An aspartate in an exposed loop marks the site studied here, offering a negative charge just ahead of a run of prolines near the end of the chain. The target is the UPF0235 protein YM304_42320 from Ilumatobacter, and the binder is a 118-residue nanobody. No experiment stands behind the structures or outcomes described below; all are computed predictions.

Target sequence: MAASDWWSATETGITMSIRATPGAKQSAVMEVGPDHVRIRLAARAVEGQANAALVAFVAKLCGVRKSAVTIRRGETSRIKLVAVDGIDAPPPTLT

Starting nanobody: QVQLQESGGGLVQAGGSLRLSCAASGTTVSTSQSGWYRQAPGKEREFVATITRRGRTNYADSVKGRFTISRDNAKNTVYLQMNSLKPEDTAVYYCAVNDLYKSRRAYWGQGTQVTVSS

Predicted structure:
């Protein structure tokens, strides 16, 4: 499988490029692509609700507290740069 | 060639304990993020615990206070101590090791069955 370009290491954890789509019945990873991970979210298409749902889902996926997950860029964009502190690499289910 | 060999699974009564081991060869646990995942029949593989290169641990809420991940760098082995086992812990348990010097991907073991009877 080709090398992943959707995540990078940081001093305190990782960042991941995520394309989030609200309005699903259940939050789930839809696709792991070369440039980003596609995630559907069980949340209304309201900015604050969708972002909160993304933070919660990523925290659970990575096994960290919600406070370790930050949307650094793209809060109003479908493709978001999400930081996750306290891990060295994404969950192996995504790699 | 990377190989991960899980062991320590089995049948245990509720309230009991098991210790799982994941012996690694062809990769180095001390420079890796390692973790345990589990899969019950008909369900997706779910996160249980991770340990980072620097030793930081993270746990799923369902196992906090009952399970402990650790490693022995000299033996190149990752452990999962499972205490106060419940029937809902029944699953195949897999270790995963991501050696950040070798690959951006994790390697997986073959799995070991844990069955907790009521």

Numbering runs sequentially along each chain and follows no antibody scheme. Mutations are always in the binder, and each round is built on and compared with the current lead, initially the starting nanobody.

In the starting model, binder Gln33 (CDR1), Thr52 and Arg53 (CDR2) and Leu100 (CDR3) gather around that aspartate, target Asp88. Binder Tyr37 and Trp108 of the framework join Ala96 and Ala106 of CDR3 around target Pro92, while framework Phe47 rests against target Gly63.

Round 1 combines p.Arg56Tyr in CDR2 with p.Leu100Phe. The original arginine lies against target Gly86 and the leucine against target Asp88. Our model suggests that the pair severely hinders recognition of the target. No reliable binding arrangement emerges, so the effects of the two aromatic rings cannot be separated, and the starting design stays.

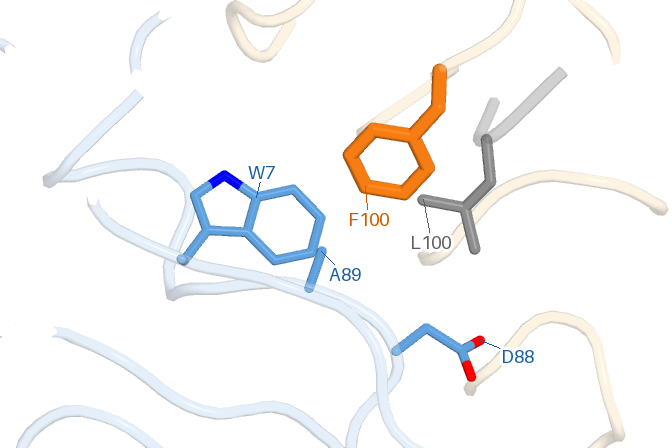
The p.Leu100Phe site near target Trp7, Asp88 and Ala89, with the old side chain in gray, the new one in orange and target residues in blue. Each close-up shows one of several predicted models, with close polar atoms joined by dashes; the text follows the consensus of the predictions, so the two can differ.

Round 2 introduces p.Thr52Leu, p.Leu100Trp and p.Arg104Asn. Thr52 and Leu100 both touch target Asp88, while Arg104 in CDR3 packs against target Trp7 and hydrogen-bonds to the backbone of target Ser4 and Trp7. The expectation is that these mutations weaken binding, and they are dropped. Leu52 reaches target Ile87 as well as Asp88, Trp100 moves to target Ala2, Trp7 and Ala89, and binder Asn98 gains a hydrogen bond to the target Pro90 backbone. Asn104 only grazes the arginine's former partners, a loss the added packing may not offset.

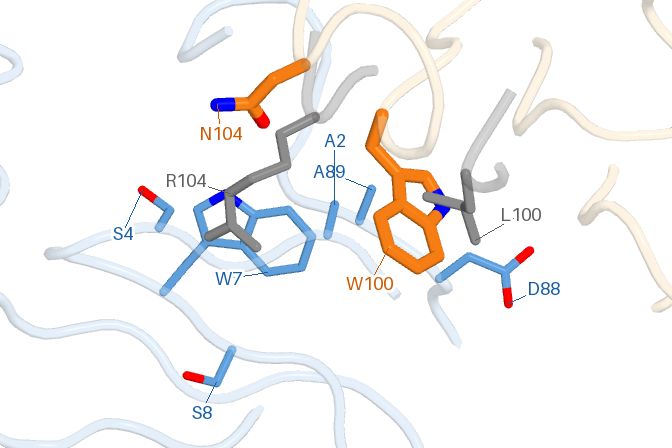
The p.Arg104Asn and p.Leu100Trp sites with target Ala2, Ser4, Trp7, Asp88 and Ala89.

Round 3 applies p.Ser103Gly and p.Arg104Gly in CDR3. The serine has no lasting contact, and the arginine holds target Ser4 and Trp7. Following these mutations, the complex shows improved predicted binding, and the variant becomes the current lead. Gly103 brushes target Ala2 and Trp7, and the Gly104 backbone hydrogen-bonds to target Thr95. Binder Asn98 now packs against target Ala89 and hydrogen-bonds to Thr95 and the Pro90 backbone, although binder Arg53 loses its packing on Asp88. Glycine's conformational freedom plausibly lets CDR3 settle against the target's tail.

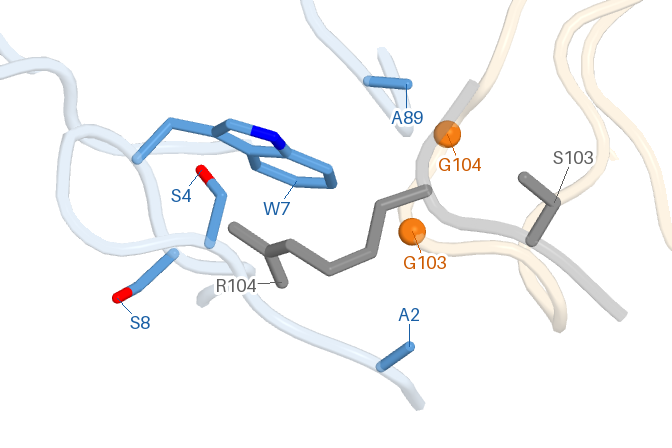
The p.Arg104Gly and p.Ser103Gly sites with target Ala2, Ser4, Trp7 and Ala89.

Round 4 tests p.Arg53Phe and p.Arg56Phe. Arg53 meets target Asp88 through a salt bridge and a backbone hydrogen bond, and Arg56 touches target Gly86. This variant is predicted to bind less tightly than the current lead and is set aside. Phe53 keeps the backbone bond and packs against Asp88, binder Arg54 takes over the salt bridge, and Phe56 finds no stable partner. With the charge pairing replaced, the contacts do not clearly explain the decline.

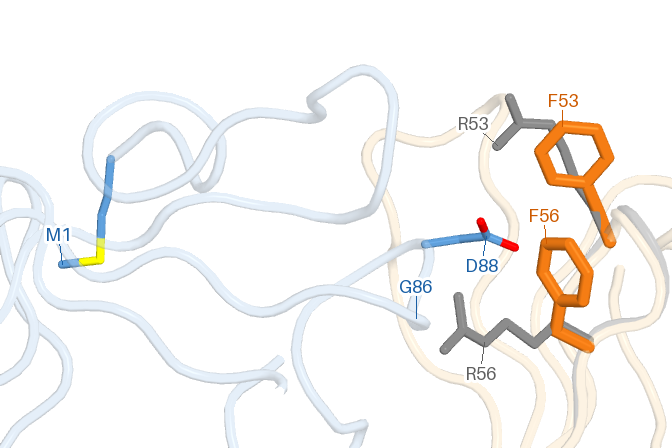
The p.Arg53Phe and p.Arg56Phe sites with target Met1, Gly86 and Asp88.

Round 5 pairs p.Gly104Leu with p.Arg105Ser. The glycine backbone bonds to target Thr95, which the arginine only skims. Judged against the current lead, the variant's modelled hold is much looser, so neither mutation is kept. The model cannot place the binder with confidence. Leucine may restrict a backbone shape that glycine permits, though the serine could also contribute.

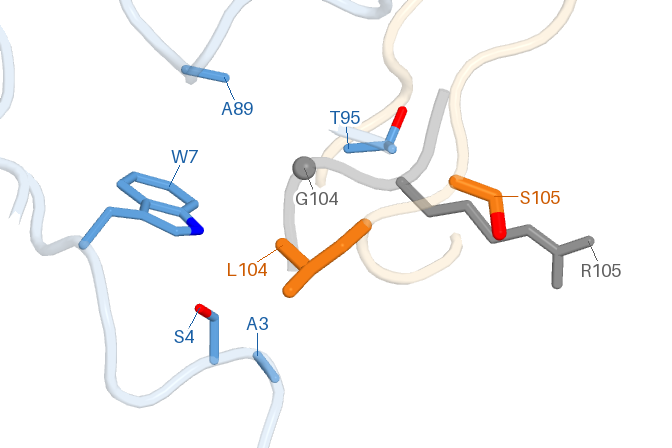
The p.Gly104Leu and p.Arg105Ser sites with target Ser4, Trp7, Ala89 and Thr95.

Round 6 brings p.Asn98Arg and p.Ala106Leu. Asn98 engages target Ala89, Pro90 and Thr95, and Ala106 sits against target Pro92 and Thr95. For the complex, this is computed to be a strongly affinity-reducing change, and the lead stands. No dependable pose results. Both replacements are larger and may crowd the space occupied by the target's tail.

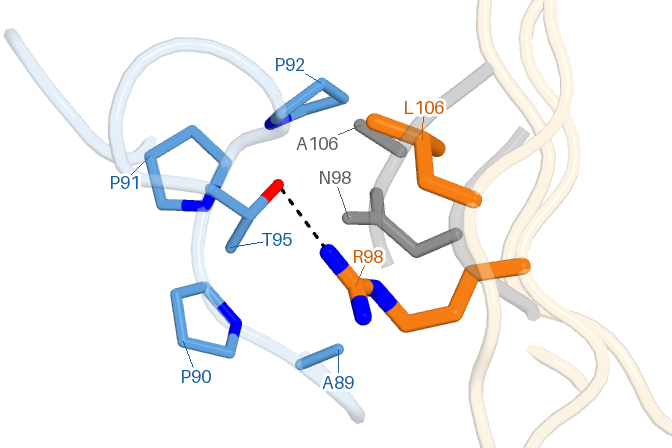
The p.Asn98Arg and p.Ala106Leu sites with target Ala89 through Pro92 and Thr95.

Round 7 makes p.Gln33Phe and p.Asn98Met. Gln33 packs against target Asp88 and hydrogen-bonds to the backbone there and at Ala89, while Asn98 bonds to target Pro90 and Thr95. Our model suggests that these mutations greatly hinder recognition, and they are discarded. The binder's placement becomes uncertain. Both side-chain amides give way to nonpolar groups, which would probably leave the target's backbone without its hydrogen-bonding partners.

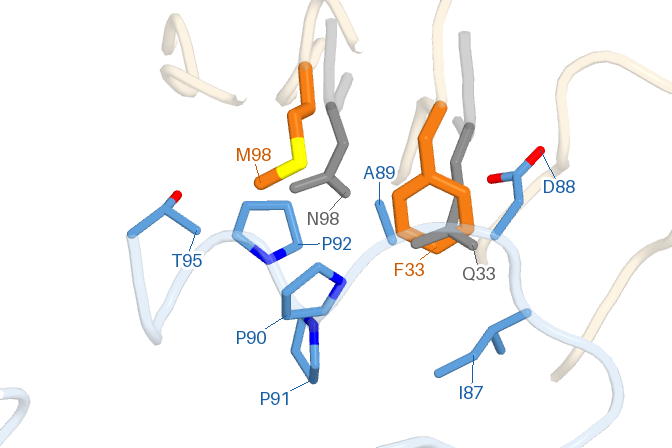
The p.Asn98Met and p.Gln33Phe sites with target Ile87 through Pro92 and Thr95.

Round 8 joins p.Asn58Ser in CDR2 to p.Lys102Pro in CDR3. The asparagine hydrogen-bonds to the target Gly86 backbone, and the lysine has no regular partner. The pair is expected to weaken binding sharply and is not retained. No convincing complex is obtained. Serine may be too short to reach Gly86, or proline may distort CDR3.

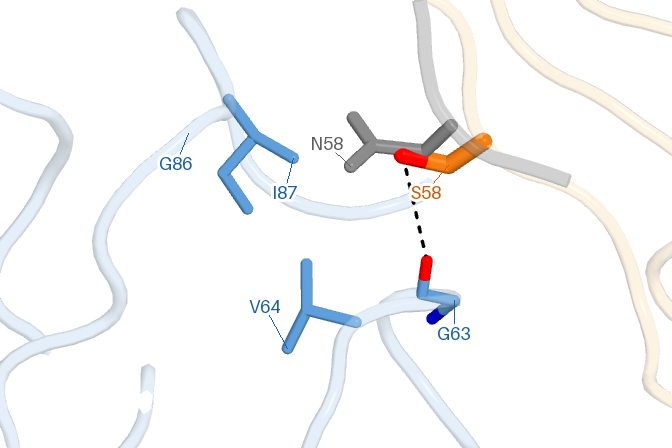
The p.Asn58Ser site with target Gly63, Val64, Gly86 and Ile87.

Round 9 alters CDR3 with p.Asn98Trp, p.Leu100Val and p.Tyr101Thr. Beforehand, Asn98 contacts target Ala89, Pro90 and Thr95, Leu100 touches target Asp88, and Tyr101 grazes target Ala2. After these mutations, the complex shows heavily impaired predicted binding, leaving the lead unchanged. Trp98 keeps the Pro90 bond and packs against Pro92, Val100 touches Asp88 and Ala89, and Thr101 brushes target Trp7, which binder Lys102 now contacts. However, binder positions 98 and 106 both release Thr95, and Gln33 loses its packing on Asp88. The large indole may push the tail aside.

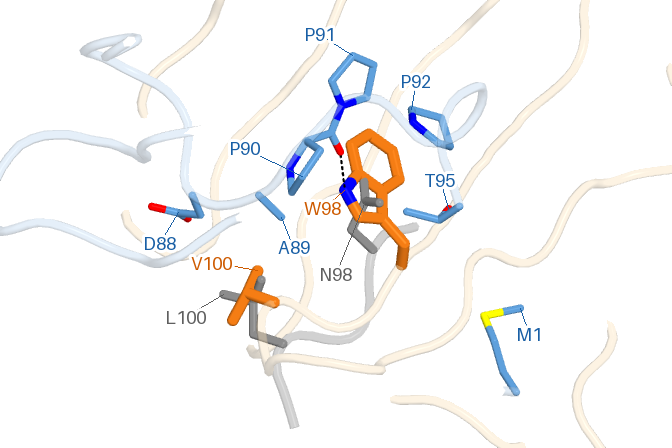
The p.Asn98Trp and p.Leu100Val sites with target Asp88 through Pro92 and Thr95.

Round 10 uses p.Tyr101Phe and p.Ala106Thr. The tyrosine hardly reaches target Ala2, whereas the alanine lies against target Pro92 and Thr95. The variant is predicted to bind far less tightly than the current lead and goes no further. Its pose is unresolved. Since Tyr101 is peripheral, threonine's branch beside Pro92 is the likelier cause, though it is not tested alone.

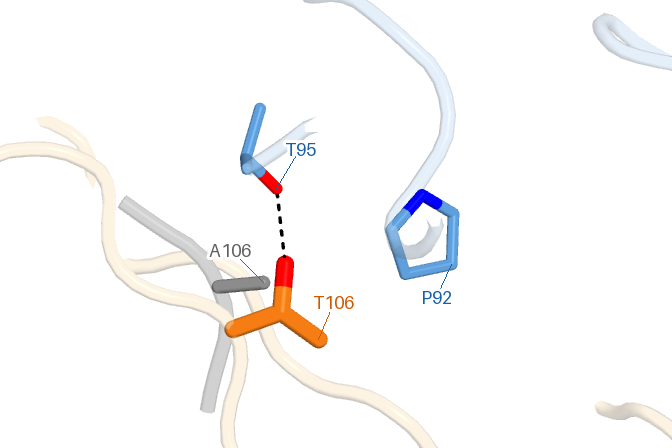
The p.Ala106Thr site with target Pro92 and Thr95.

Round 11 combines p.Gly103Val and p.Ala106Asn. Gly103 lightly touches target Ala2 and Trp7, and Ala106 packs against target Pro92 and Thr95. Relative to the current lead, the computed hold is far looser, and the pair is dropped. Val103 makes no lasting contact. Asn106 touches Pro92 and hydrogen-bonds to Thr95, and binder Arg53 regains packing on target Asp88, but binder Asn98 loses target Ala89, Pro90 and Thr95. The new hydrogen bond seems to come at the expense of a more useful network.

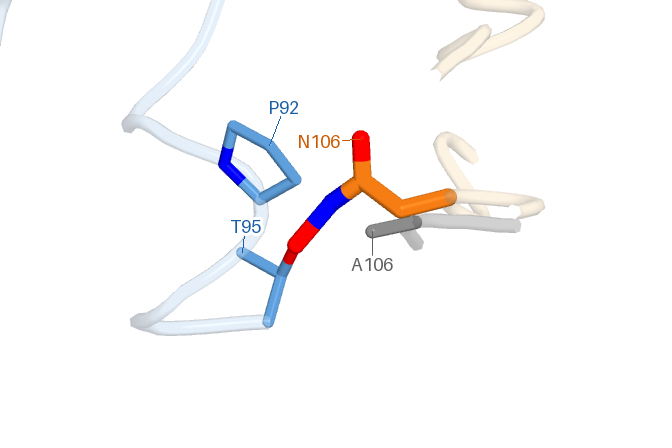
The p.Ala106Asn site with target Pro92 and Thr95.

Round 12 introduces p.Asn58Lys and p.Ala96Asp. Asn58 bonds to the target Gly86 backbone, and Ala96 rests against target Pro92. In the model this is a strongly affinity-reducing change, so the lead is retained. No trustworthy arrangement is found. Aspartate would put a charge into the nonpolar surroundings of Pro92, and lysine might be repelled by nearby target Arg65.

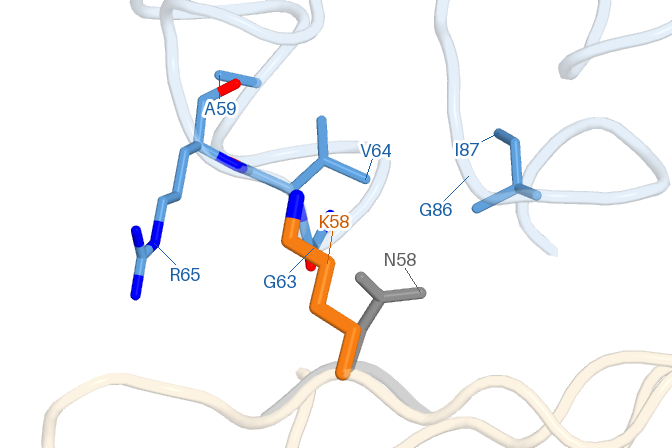
The p.Asn58Lys site, overlaid on the earlier design's pose, with target Gly63, Val64, Arg65 and Gly86.

Round 13 tests p.Asn58His and p.Tyr101Ser. The asparagine bonds to the target Gly86 backbone, and the tyrosine skims target Ala2. Our model suggests that the pair enhances recognition, and both mutations enter the current lead. His58 preserves the hydrogen bond and adds packing against target Val64 and Gly86, while Ser101 has no stable contact. Binder Arg53 packs against target Asp88 again, and binder Thr52 loses a contact with target Ile87. Histidine plausibly suits this spot by combining a polar group with a flat packing surface, although the serine may share the credit.

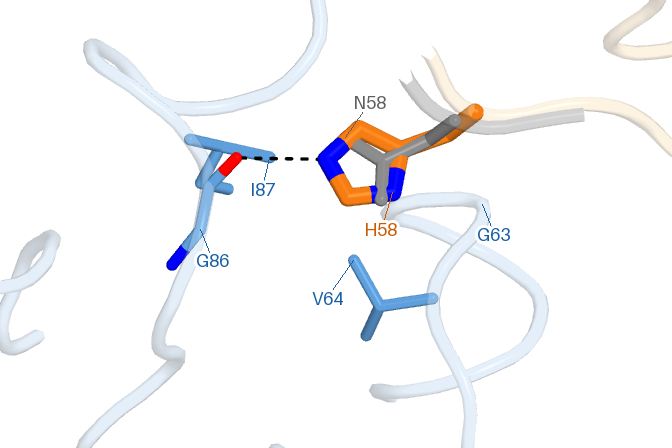
The p.Asn58His site with target Gly63, Val64, Gly86 and Ile87.

Round 14 applies p.Arg56Ser and p.Gly104Pro. Arg56 lies against target Gly86, and the Gly104 backbone bonds to target Thr95. These mutations are expected to weaken binding greatly and are left behind. Ser56 has no steady partner, Pro104 only grazes Thr95, and binder Asn98 loses target Pro90, Pro92 and Thr95. Proline is rigid and lacks a backbone NH, so it probably disturbs the fit of CDR3.

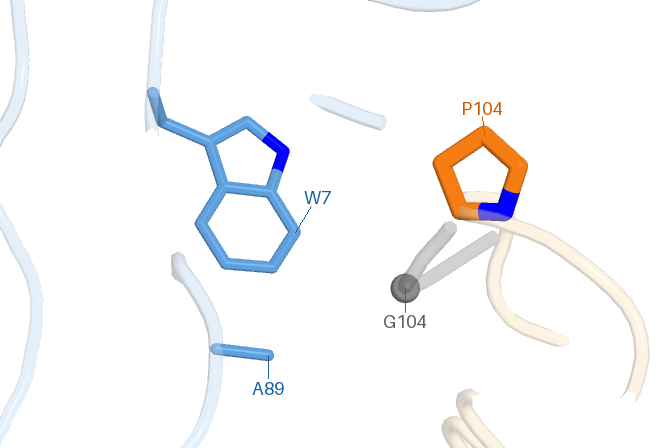
The p.Gly104Pro site with target Trp7 and Ala89.

Round 15 makes p.Thr52Asn and p.Arg53Tyr. Both original residues pack against target Asp88, and the arginine adds a salt bridge and a backbone hydrogen bond. With these mutations, the complex shows severely impaired predicted binding, and the lead stays. Asn52 and Tyr53 still touch Asp88, Tyr53 keeps the backbone bond, and Asn52 gains a bond to the target Gly86 backbone. The salt bridge disappears, as does binder Gln33's packing on Asp88. These losses may contribute, but they do not readily explain so large a decline.

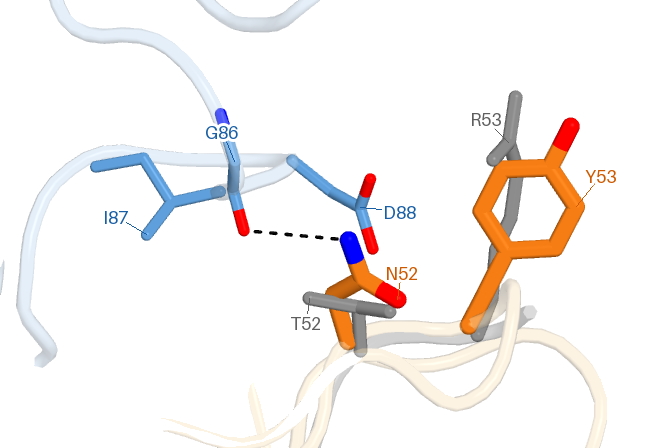
The p.Thr52Asn and p.Arg53Tyr sites with target Gly86, Ile87 and Asp88.

Round 16 combines p.Asn98Trp, p.Leu100Val and p.Gly103Leu. Asn98 packs against target Ala89 and Pro92 and bonds to Pro90 and Thr95; Leu100 touches target Asp88, and Gly103 brushes target Trp7. The variant is modelled to bind much less tightly than the current lead and is not adopted. Trp98 spreads over target Trp7, Ala89, Pro90, Pro92 and Thr95 without hydrogen-bonding, Val100 touches Asp88 and Ala89, and Leu103 grazes target Ala2. Binder Gly104 and Ala106 both lose Thr95. Broad packing appears to be a poor substitute for polar anchoring of the tail.

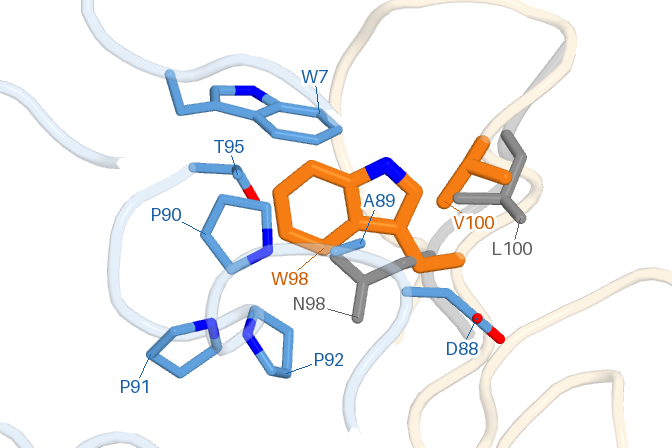
The p.Asn98Trp and p.Leu100Val sites with target Trp7, Asp88 through Pro92 and Thr95.

Round 17 pairs p.Arg53Ser with p.Ala106Lys. The arginine packs, hydrogen-bonds and pairs its charge with target Asp88, and the alanine touches target Pro92 and Thr95. Against the current lead, the predicted hold is much looser, and neither mutation survives. The model settles on no reliable pose. A long, charged lysine may not fit beside Pro92, though the shortened side chain at binder position 53 could also matter.

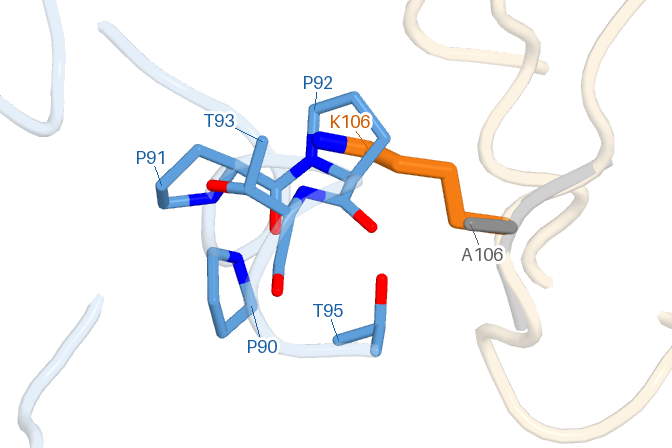
The p.Ala106Lys site, overlaid on the earlier design's pose, with target Pro90 through Thr93 and Thr95.

Round 18 introduces p.Arg56Tyr, p.Asn98Gln and p.Gly103Leu. Arg56 touches target Gly86, Asn98 engages target Ala89, Pro90, Pro92 and Thr95, and Gly103 skims target Trp7. For the complex, this is computed to be an affinity-enhancing change, and all three mutations pass into the current lead. Gln98 retains the Pro90 and Thr95 hydrogen bonds and the Pro92 packing. Leu103 packs against target Ser4 and bonds through its backbone to Trp7, while Tyr56 has no lasting contact. Binder Thr52 and Arg53 stop packing against target Asp88, and the salt bridge goes, so it appears dispensable here. Keeping an amide at position 98 may let Leu103 reach the target's N-terminal segment in a way it does not alongside Trp98 and Val100.

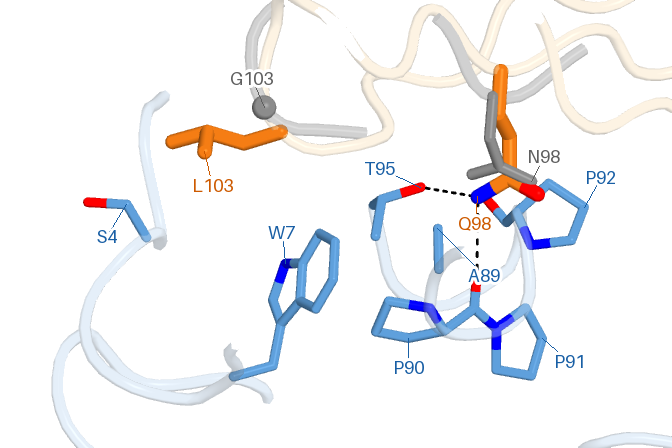
The p.Asn98Gln and p.Gly103Leu sites with target Ser4, Trp7, Ala89 through Pro92 and Thr95.

Round 19 tests p.Leu100Ile and p.Gly104Asp. The leucine packs against target Asp88, and the glycine backbone bonds to target Thr95. Our model suggests that the pair strongly hinders recognition, and it is dropped. Ile100 keeps the Asp88 contact, but Asp104 has no stable partner and binder Gln98 loses target Pro90, Pro92 and Thr95. As with proline, replacing Gly104 seems to unseat CDR3, and aspartate may also be repelled by the target's terminal carboxylate.

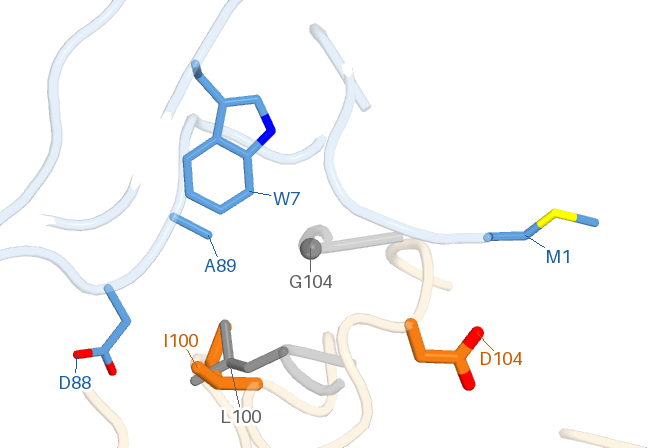
The p.Leu100Ile and p.Gly104Asp sites with target Trp7, Asp88 and Ala89.

The best design overall is the round 18 lead, which differs from the start by p.Arg56Tyr, p.Asn58His, p.Asn98Gln, p.Tyr101Ser, p.Ser103Leu and p.Arg104Gly. It is predicted to bind far better than the starting nanobody, with a confidently modelled interface, although binder Lys64 lies close to the like charge of target Arg65.

Final nanobody: QVQLQESGGGLVQAGGSLRLSCAASGTTVSTSQSGWYRQAPGKEREFVATITRRGYTHYADSVKGRFTISRDNAKNTVYLQMNSLKPEDTAVYYCAVQDLSKLGRAYWGQGTQVTVSS

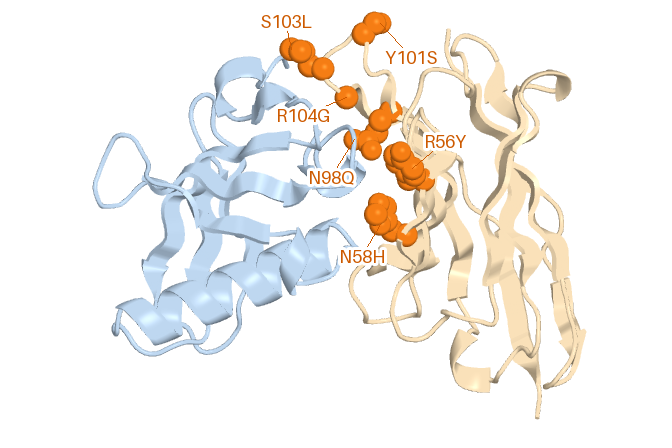
The whole final complex, with the target in pale blue, the binder in pale orange and side chains that differ from the start as orange spheres.

Because mutations always come in groups, preferences at single positions are inferences. The predictions favor a binder that holds the target's tail, from Gly86 to Thr95, largely through hydrogen bonds to its backbone. On the binder, this means Gln33 facing target Asp88 and Ala89, histidine at 58 facing target Val64 and Gly86, and an amide at 98 bridging target Pro90 and Thr95, with glycine at 104 also bonding to Thr95. They favor enclosing target Pro92 between binder Tyr37 and Trp108 and the small alanines at 96 and 106. Binder Arg53 and Leu100 are best kept beside target Asp88, though the salt bridge is not required, and Leu103 can extend the interface to target Ser4 and Trp7. The predictions disfavor larger or charged side chains at binder positions 96 and 106, bulky or nonpolar replacements at 98, loss of glycine at 104, and added packing that costs the hydrogen bonds to the target's tail.